# Substitutions in a nanobody directed at a bacterial pyrophosphokinase

The target was bacterial 2-amino-4-hydroxy-6-hydroxymethyldihydropteridine pyrophosphokinase.

Target sequence: MLYSNPKLSIIRTKYFPTTFRDHGLAHRAIIGMGGNVGDVASRFERVICYLQRAGRLRVLQTAPLLKNPPFGFLDQPDFLNTVVLIETDLSPLELIRYLLWVEKRFGRKRTFKNAPRTLDLDIIFYDDLRMKTMRLEVPHPKFHERESVMIPLGYLKDGSR

Starting nanobody, numbered sequentially rather than by an antibody scheme: EVQLLESGGGLVQPGGSLRLSCAASGFIFRVSSMSWVRQAPGKGPEWVSGIIYDGDKTYYADSVKGRFTISRDNSKNTLYLQMNSLRAEDTAVYYCARVIFEGGTPDPIFLYRGQGTLVTVSS

Predicted complex (target, then binder):
Amino acid sequence: MLYSNPKLSIIRTKYFPTTFRDHGLAHRAIIGMGGNVGDVASRFERVICYLQRAGRLRVLQTAPLLKNPPFGFLDQPDFLNTVVLIETDLSPLELIRYLLWVEKRFGRKRTFKNAPRTLDLDIIFYDDLRMKTMRLEVPHPKFHERESVMIPLGYLKDGSR
Amino acid sequence: EVQLLESGGGLVQPGGSLRLSCAASGFIFRVSSMSWVRQAPGKGPEWVSGIIYDGDKTYYADSVKGRFTISRDNSKNTLYLQMNSLRAEDTAVYYCARVIFEGGTPDPIFLYRGQGTLVTVSS
């Protein structure tokens, strides 16, 4: 019995899916990536390049992109979602702070209130940690109920811990 | 690739017990919600039981509630179904499946399933 939802499609790009070399950093995390403004696929590619060059974390695996067309007939961009497996020496709170900075780098426009947000990065898992603070809940509390997370997540492989 | 390999099926008398296992590979098991589905000869598939990724919630079809127990061992990437007080109507091929319980409801979306293991309950 295979999953079939005609509203959803898998898109493959240069870096989605892919696997990168392991550098043996202390922690592993799964990050959700989302966006629906502008050329999201190209932006996701640039984010991967940026993360790998900056070296504050290292991407190990990426899932393909999940395209979810707009609900109903509206002139809206497609929603794209994926997940990536990373390694890092950053703590959970340092990682959130870094991901927020990356979001602003790739999503922020020099506008006023209601500036478009073009990149969402969420921590889904951090090692086997369970924590809930005002800034962070891991595992992400709703991840297991969402096709936008669970479908791409099935493409990540369980590697060394 | 994704593999779900069921085992533990066989012939058992009514009132007996069996324990099914499902070995998972090719995906990250400990983040995935799972279910058992069965298909009796000549019938459509019937959802039997489900369990969320960490085992915190379990779900059962009314037809098996109280007799079957779903469990998982994330350290061994294995899903289980303990079937007690078996009846002739439990005769079916049993499939392990990766699922989503969308919105936290016990109405799963099926993503992948295994090849199945045959359970036959007869005297």

All structures and binding outcomes were computed predictions, not measurements.

## Design 1: R30E and Y53W

The variant combining R30E in CDR1 with Y53W in CDR2 was predicted to bind far worse than its parent, the starting nanobody. In the parent, Arg30 formed a salt bridge with target Asp128, and Tyr53 lay against target Phe125, Phe143 and His144. The variant could not be placed reliably on the target. Glutamate may have repelled Asp128, or tryptophan may have crowded the aromatic patch, but the effects were not separated. Neither substitution was kept.

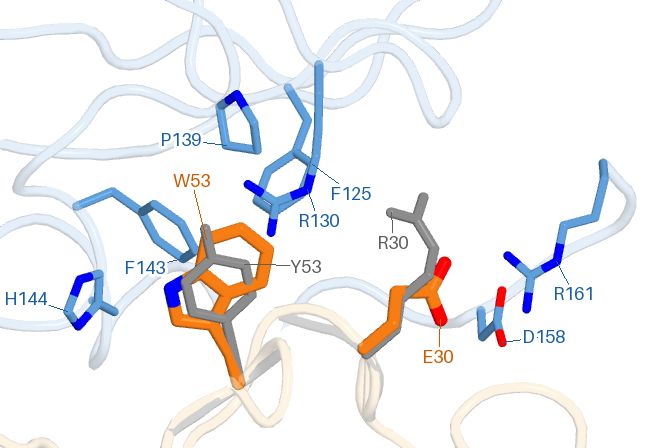
R30E and Y53W overlaid on the parent's pose, with old side chains gray, new ones orange and target residues, including Phe125, Phe143 and His144, blue. Each close-up shows one of several predicted models, with close polar atoms joined by dashes; the text counts only contacts that most of the models share.

## Design 2: Y112V

Grafting Y112V onto the parent improved its predicted grip on the target. In CDR3, Tyr112 had only grazed target Met1, and valine made similarly faint contact with Met1 and Leu2. Elsewhere, binder Gly104 gained a backbone hydrogen bond to target Glu145, while binder Arg113 lost its packing against Met1. The benefit may therefore have been indirect, with the smaller residue letting CDR3 settle differently. This design became the parent.

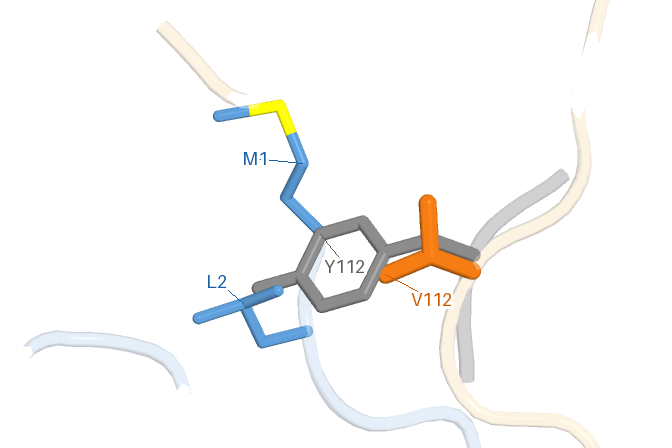
Y112V beside target Met1 and Leu2.

## Design 3: R98K

The R98K variant was modelled as a worse binder than the parent. Arg98 in CDR3 had donated a hydrogen bond to the backbone of target Met150, whereas lysine merely brushed target Gly154. The charge was conserved, so arginine's reach and hydrogen-bonding geometry probably mattered in this parent. Arg98 was retained.

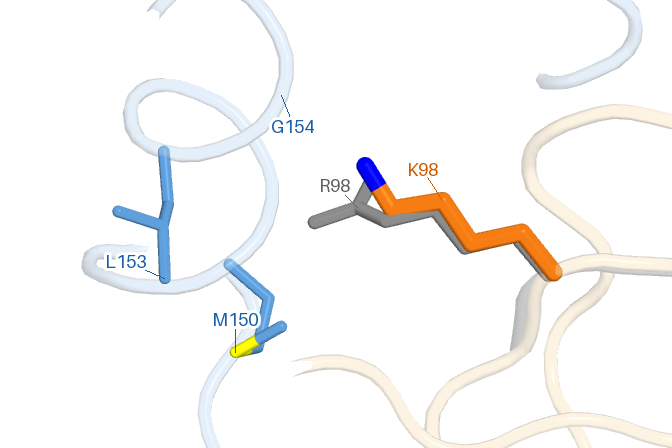
R98K with target Met150, Leu153 and Gly154.

## Design 4: R30N and L111M

The pair R30N and L111M greatly worsened predicted binding. The parent's Arg30 was paired with target Asp128, and its CDR3 residue Leu111 lightly touched the target's N-terminus, Met150 and Ile151. No dependable pose emerged for the variant. As in Design 1, removal of the positive charge was a plausible cause, but Arg30 was again not changed alone. Both substitutions were discarded.

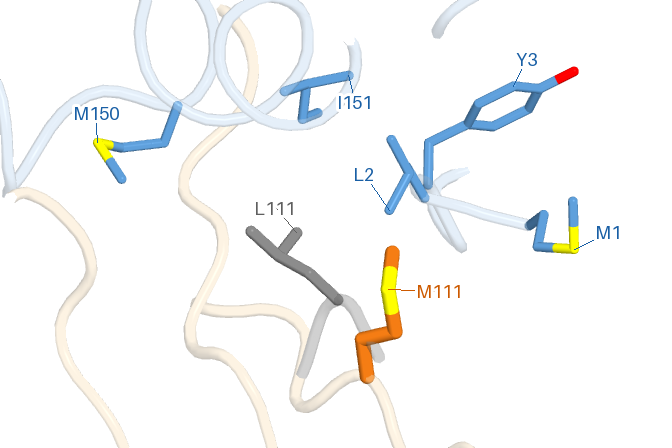
L111M superposed on the parent's pose, near target Met1, Leu2, Tyr3, Met150 and Ile151.

## Design 5: S32I and D54E

Against the target, S32I with D54E made for a far worse predicted binder. In CDR1, Ser32 had skimmed target Met150, while isoleucine rested against target Leu153. In CDR2, Glu54 preserved the aspartate's salt bridge to target Arg130, which binder Asp56 also engaged.

However, binder Val31 lost its packing with target Phe143, as did binder Ile100 with target Glu145, and the hydrogen bond from binder Arg98 moved from target Met150 to Gly154. Added bulk at either position may have shifted the interface. The parent was unchanged.

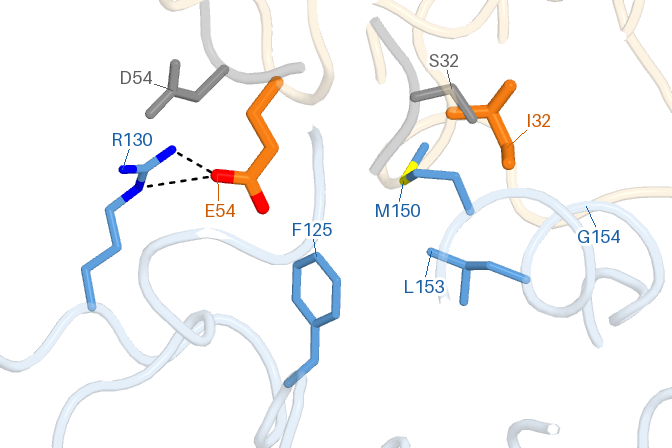
S32I and D54E among target Phe125, Arg130, Met150, Leu153 and Gly154.

## Design 6: E102P

For the E102P variant, the prediction was better binding. Glu102 in CDR3 had placed a negative charge close to target Glu147, whereas proline made only glancing contact with target Glu145. The gain most likely reflected relief of repulsion at this acidic patch, although proline may also have stiffened the loop. E102P was carried forward with Y112V.

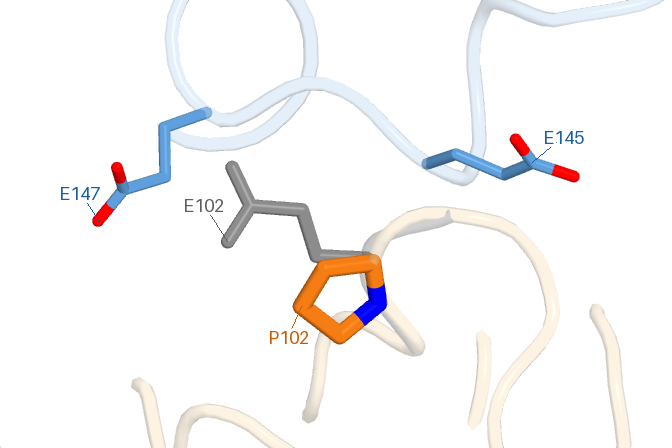
E102P near target Glu145 and Glu147.

## Design 7: D54S

Introducing D54S into the parent left its computed grip about the same. Binder Asp54 had formed a salt bridge with target Arg130, which serine scarcely reached. That bridge apparently contributed little, as can happen when the cost of displacing water offsets the attraction between charges. Asp54 was kept.

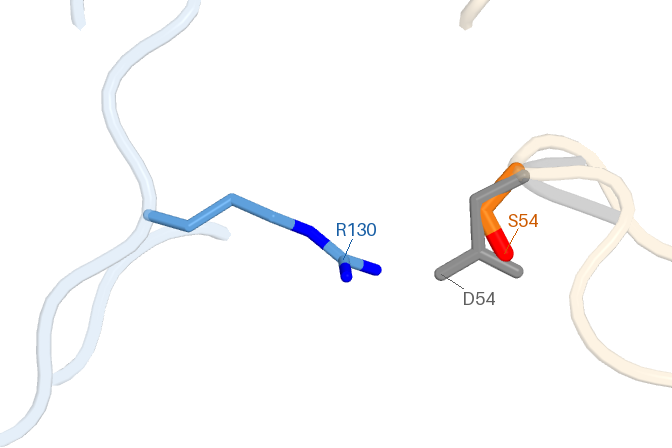
D54S opposite target Arg130.

## Design 8: G103Y and L111T

The variant with G103Y and L111T, both in CDR3, was a worse predicted binder than the parent. Tyr103 formed a main-chain hydrogen bond with target Glu145, which glycine had only brushed. Thr111 stayed near target Leu2 but gave up leucine's light contacts with target Met150 and Ile151.

As in Design 5, binder Arg98 switched from target Met150 to Gly154, and binder Ile100 lost its packing against Glu145. A salt bridge that this parent made between Arg30 and target Asp158 also disappeared. These changes may have outweighed the new bond, but neither substitution could be blamed alone. Both were dropped.

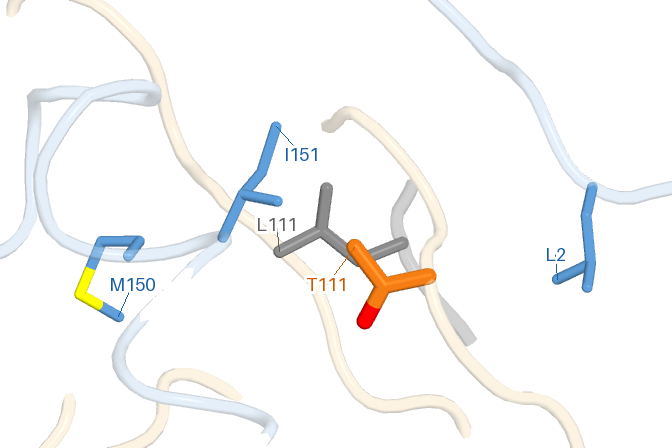
L111T with target Leu2, Met150 and Ile151.

## Design 9: I28P

In the model, I28P made for a much poorer binder. Ile28 in CDR1 had lain along target Leu156, Lys157 and Asp158, whereas proline sat against Leu153. Binder Arg30 left Asp158 for target Arg161, and binder Gly103 gained a backbone hydrogen bond to target Glu145. Meanwhile, binder Val31 and Tyr53 lost their packing with target Leu153 and Phe125, respectively. Proline's constrained backbone probably reshaped CDR1 and disturbed its neighbours. Ile28 was retained.

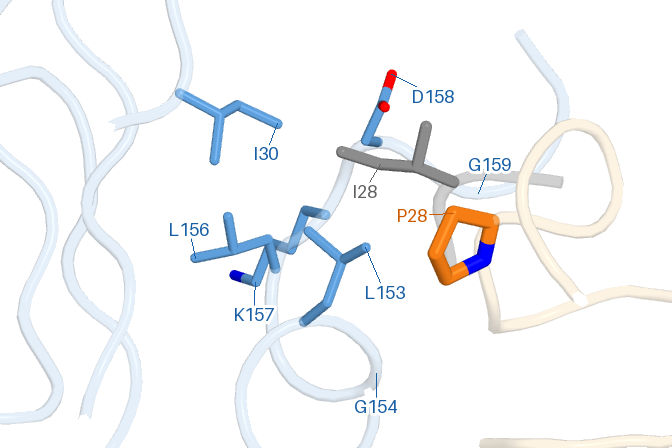
I28P near target Leu153, Leu156, Lys157 and Asp158.

## Design 10: F110V

The substitution F110V tended to leave predicted binding alone. Phe110 in CDR3 had shared a main-chain hydrogen bond with target Tyr3, while valine touched that residue only lightly. Neither the ring nor this bond seemed essential. The substitution was not adopted.

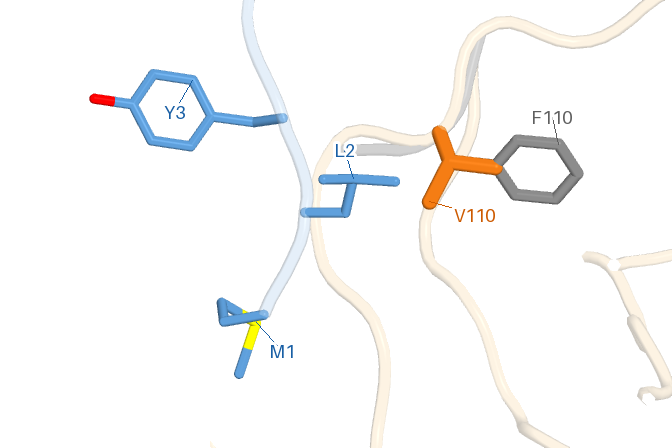
F110V beside target Met1, Leu2 and Tyr3.

## Design 11: I28M

The I28M variant was expected to bind about as well as the parent. Methionine preserved isoleucine's contacts with target Leu156, Lys157 and Asp158 and also reached target Ile30, without evident benefit. Together with I28P, this suggested that the position accepted a different hydrophobic shape provided the backbone was not constrained. The parent kept Ile28.

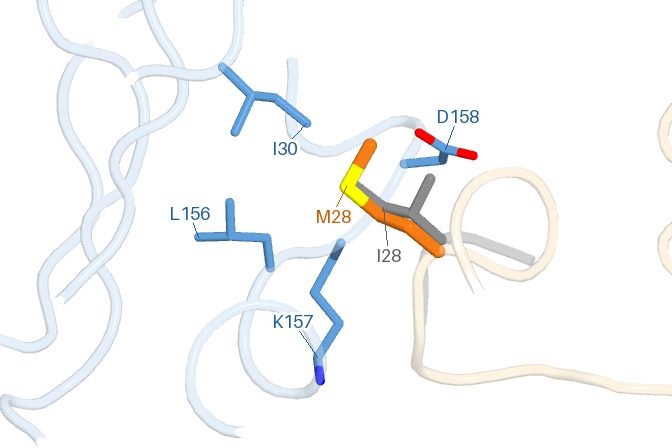
I28M with target Ile30, Leu156, Lys157 and Asp158.

## Design 12: F27I

Grafting F27I onto the parent left its modelled grip essentially unchanged. Phe27 in CDR1 had made marginal contact with target Gly154 and Leu156, and isoleucine did the same while also grazing Asp158. Binder Arg30 lost its salt bridge to Asp158 at no apparent cost, suggesting that this pairing was dispensable. F27I was not carried forward.

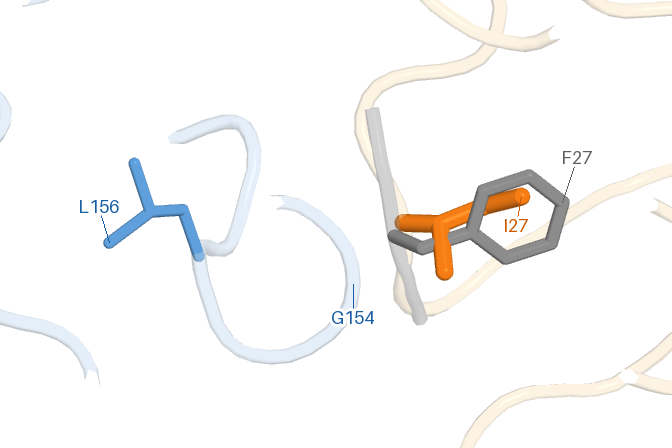
F27I near target Gly154 and Leu156.

## Design 13: V31W

The V31W variant was computed to be a worse binder than the parent. Val31 in CDR1 had nestled among target Phe125, Phe143 and Leu153, and tryptophan exchanged the Phe143 contact for one with target Ile30. Binder Leu111 gained packing with target Ile151, but binder Tyr53 lost its hold on Phe125. The large indole may have displaced Tyr53 from part of their shared hydrophobic surface. The substitution was rejected.

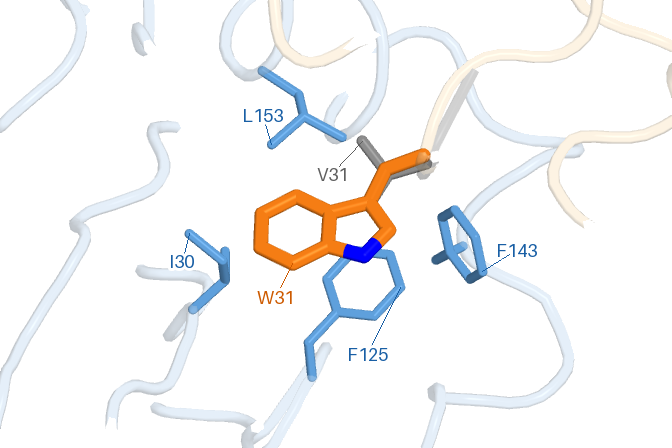
V31W among target Ile30, Phe125, Phe143 and Leu153.

## Design 14: V31A and S32H

The adjacent substitutions V31A and S32H improved predicted binding. Ala31 still met target Phe125 and Leu153, though no longer Phe143. His32 lay against target Met150 and Leu153, where serine had hardly reached Met150. Alanine may have made room for the histidine ring to cover this helix surface, but neither change was tested alone.

Binder Arg113 gained packing with target Leu2. Binder Arg30 lost its bridge to target Asp158, and binder Arg98 its hydrogen bond to Met150, so that bond was evidently not required here. This design became the parent.

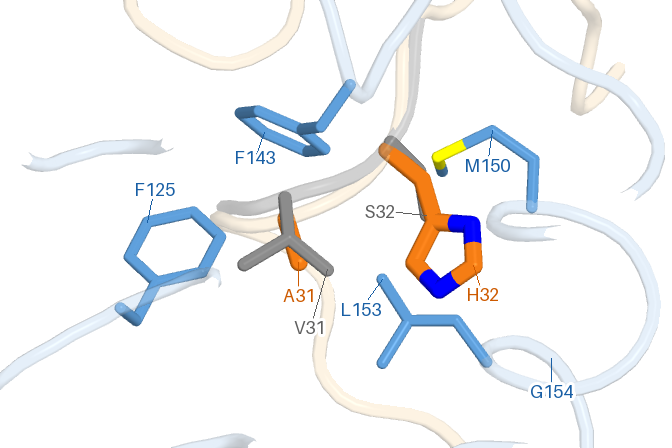
V31A and S32H with target Phe125, Phe143, Met150, Leu153 and Gly154.

## Design 15: D54S

On the new parent, D54S made for an essentially unchanged predicted binder. Serine again reduced the salt bridge with target Arg130 to a faint contact, and binder Phe110 lost its main-chain hydrogen bond to target Tyr3. Binder Asp56 also paired with Arg130 in this parent and may have made Asp54 redundant. The substitution was not kept.

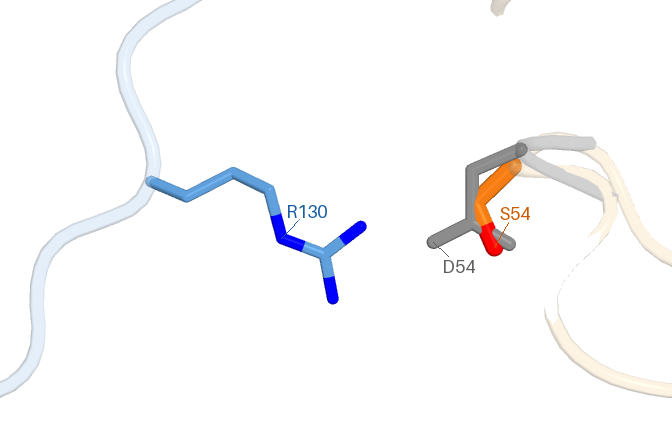
D54S beside target Arg130.

## The resulting nanobody

Design 14, carrying V31A, S32H, E102P and Y112V, was the best overall. It was predicted to bind far better than the starting nanobody, and its interface was modelled with confidence.

Final sequence: EVQLLESGGGLVQPGGSLRLSCAASGFIFRAHSMSWVRQAPGKGPEWVSGIIYDGDKTYYADSVKGRFTISRDNSKNTLYLQMNSLRAEDTAVYYCARVIFPGGTPDPIFLVRGQGTLVTVSS

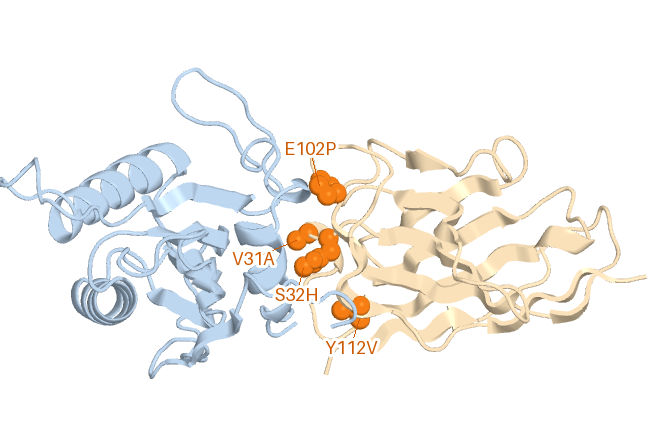
The whole final complex, with the target pale blue, the binder pale orange and side chains that differ from the start as orange spheres.

## What the predictions favored

The predictions favored close coverage of the target's hydrophobic surface around Phe125, Phe143, Met150 and Leu153. The binder supplied this through aromatic Tyr53, a small residue at position 31 paired with His32, and aliphatic Ile100. Isoleucine or methionine at position 28 suited the target loop from Leu156 to Asp158, while binder residues 109 to 111 lay along the target's N-terminus.

Among charged positions, arginine was preferred to lysine at 98, and Arg30 facing target Asp128 appeared worth preserving, although it was never replaced alone. Near target Glu145 and Glu147, neutral proline was favored over glutamate at 102. Valine was favored over tyrosine at the peripheral position 112, and F27I, D54S and F110V were tolerated.

The changes to avoid were proline at 28, tryptophan at 31 and a negative charge beside the target's acidic patch. More generally, the predictions disfavored new contacts that came at the expense of packing by binder Tyr53 or Ile100.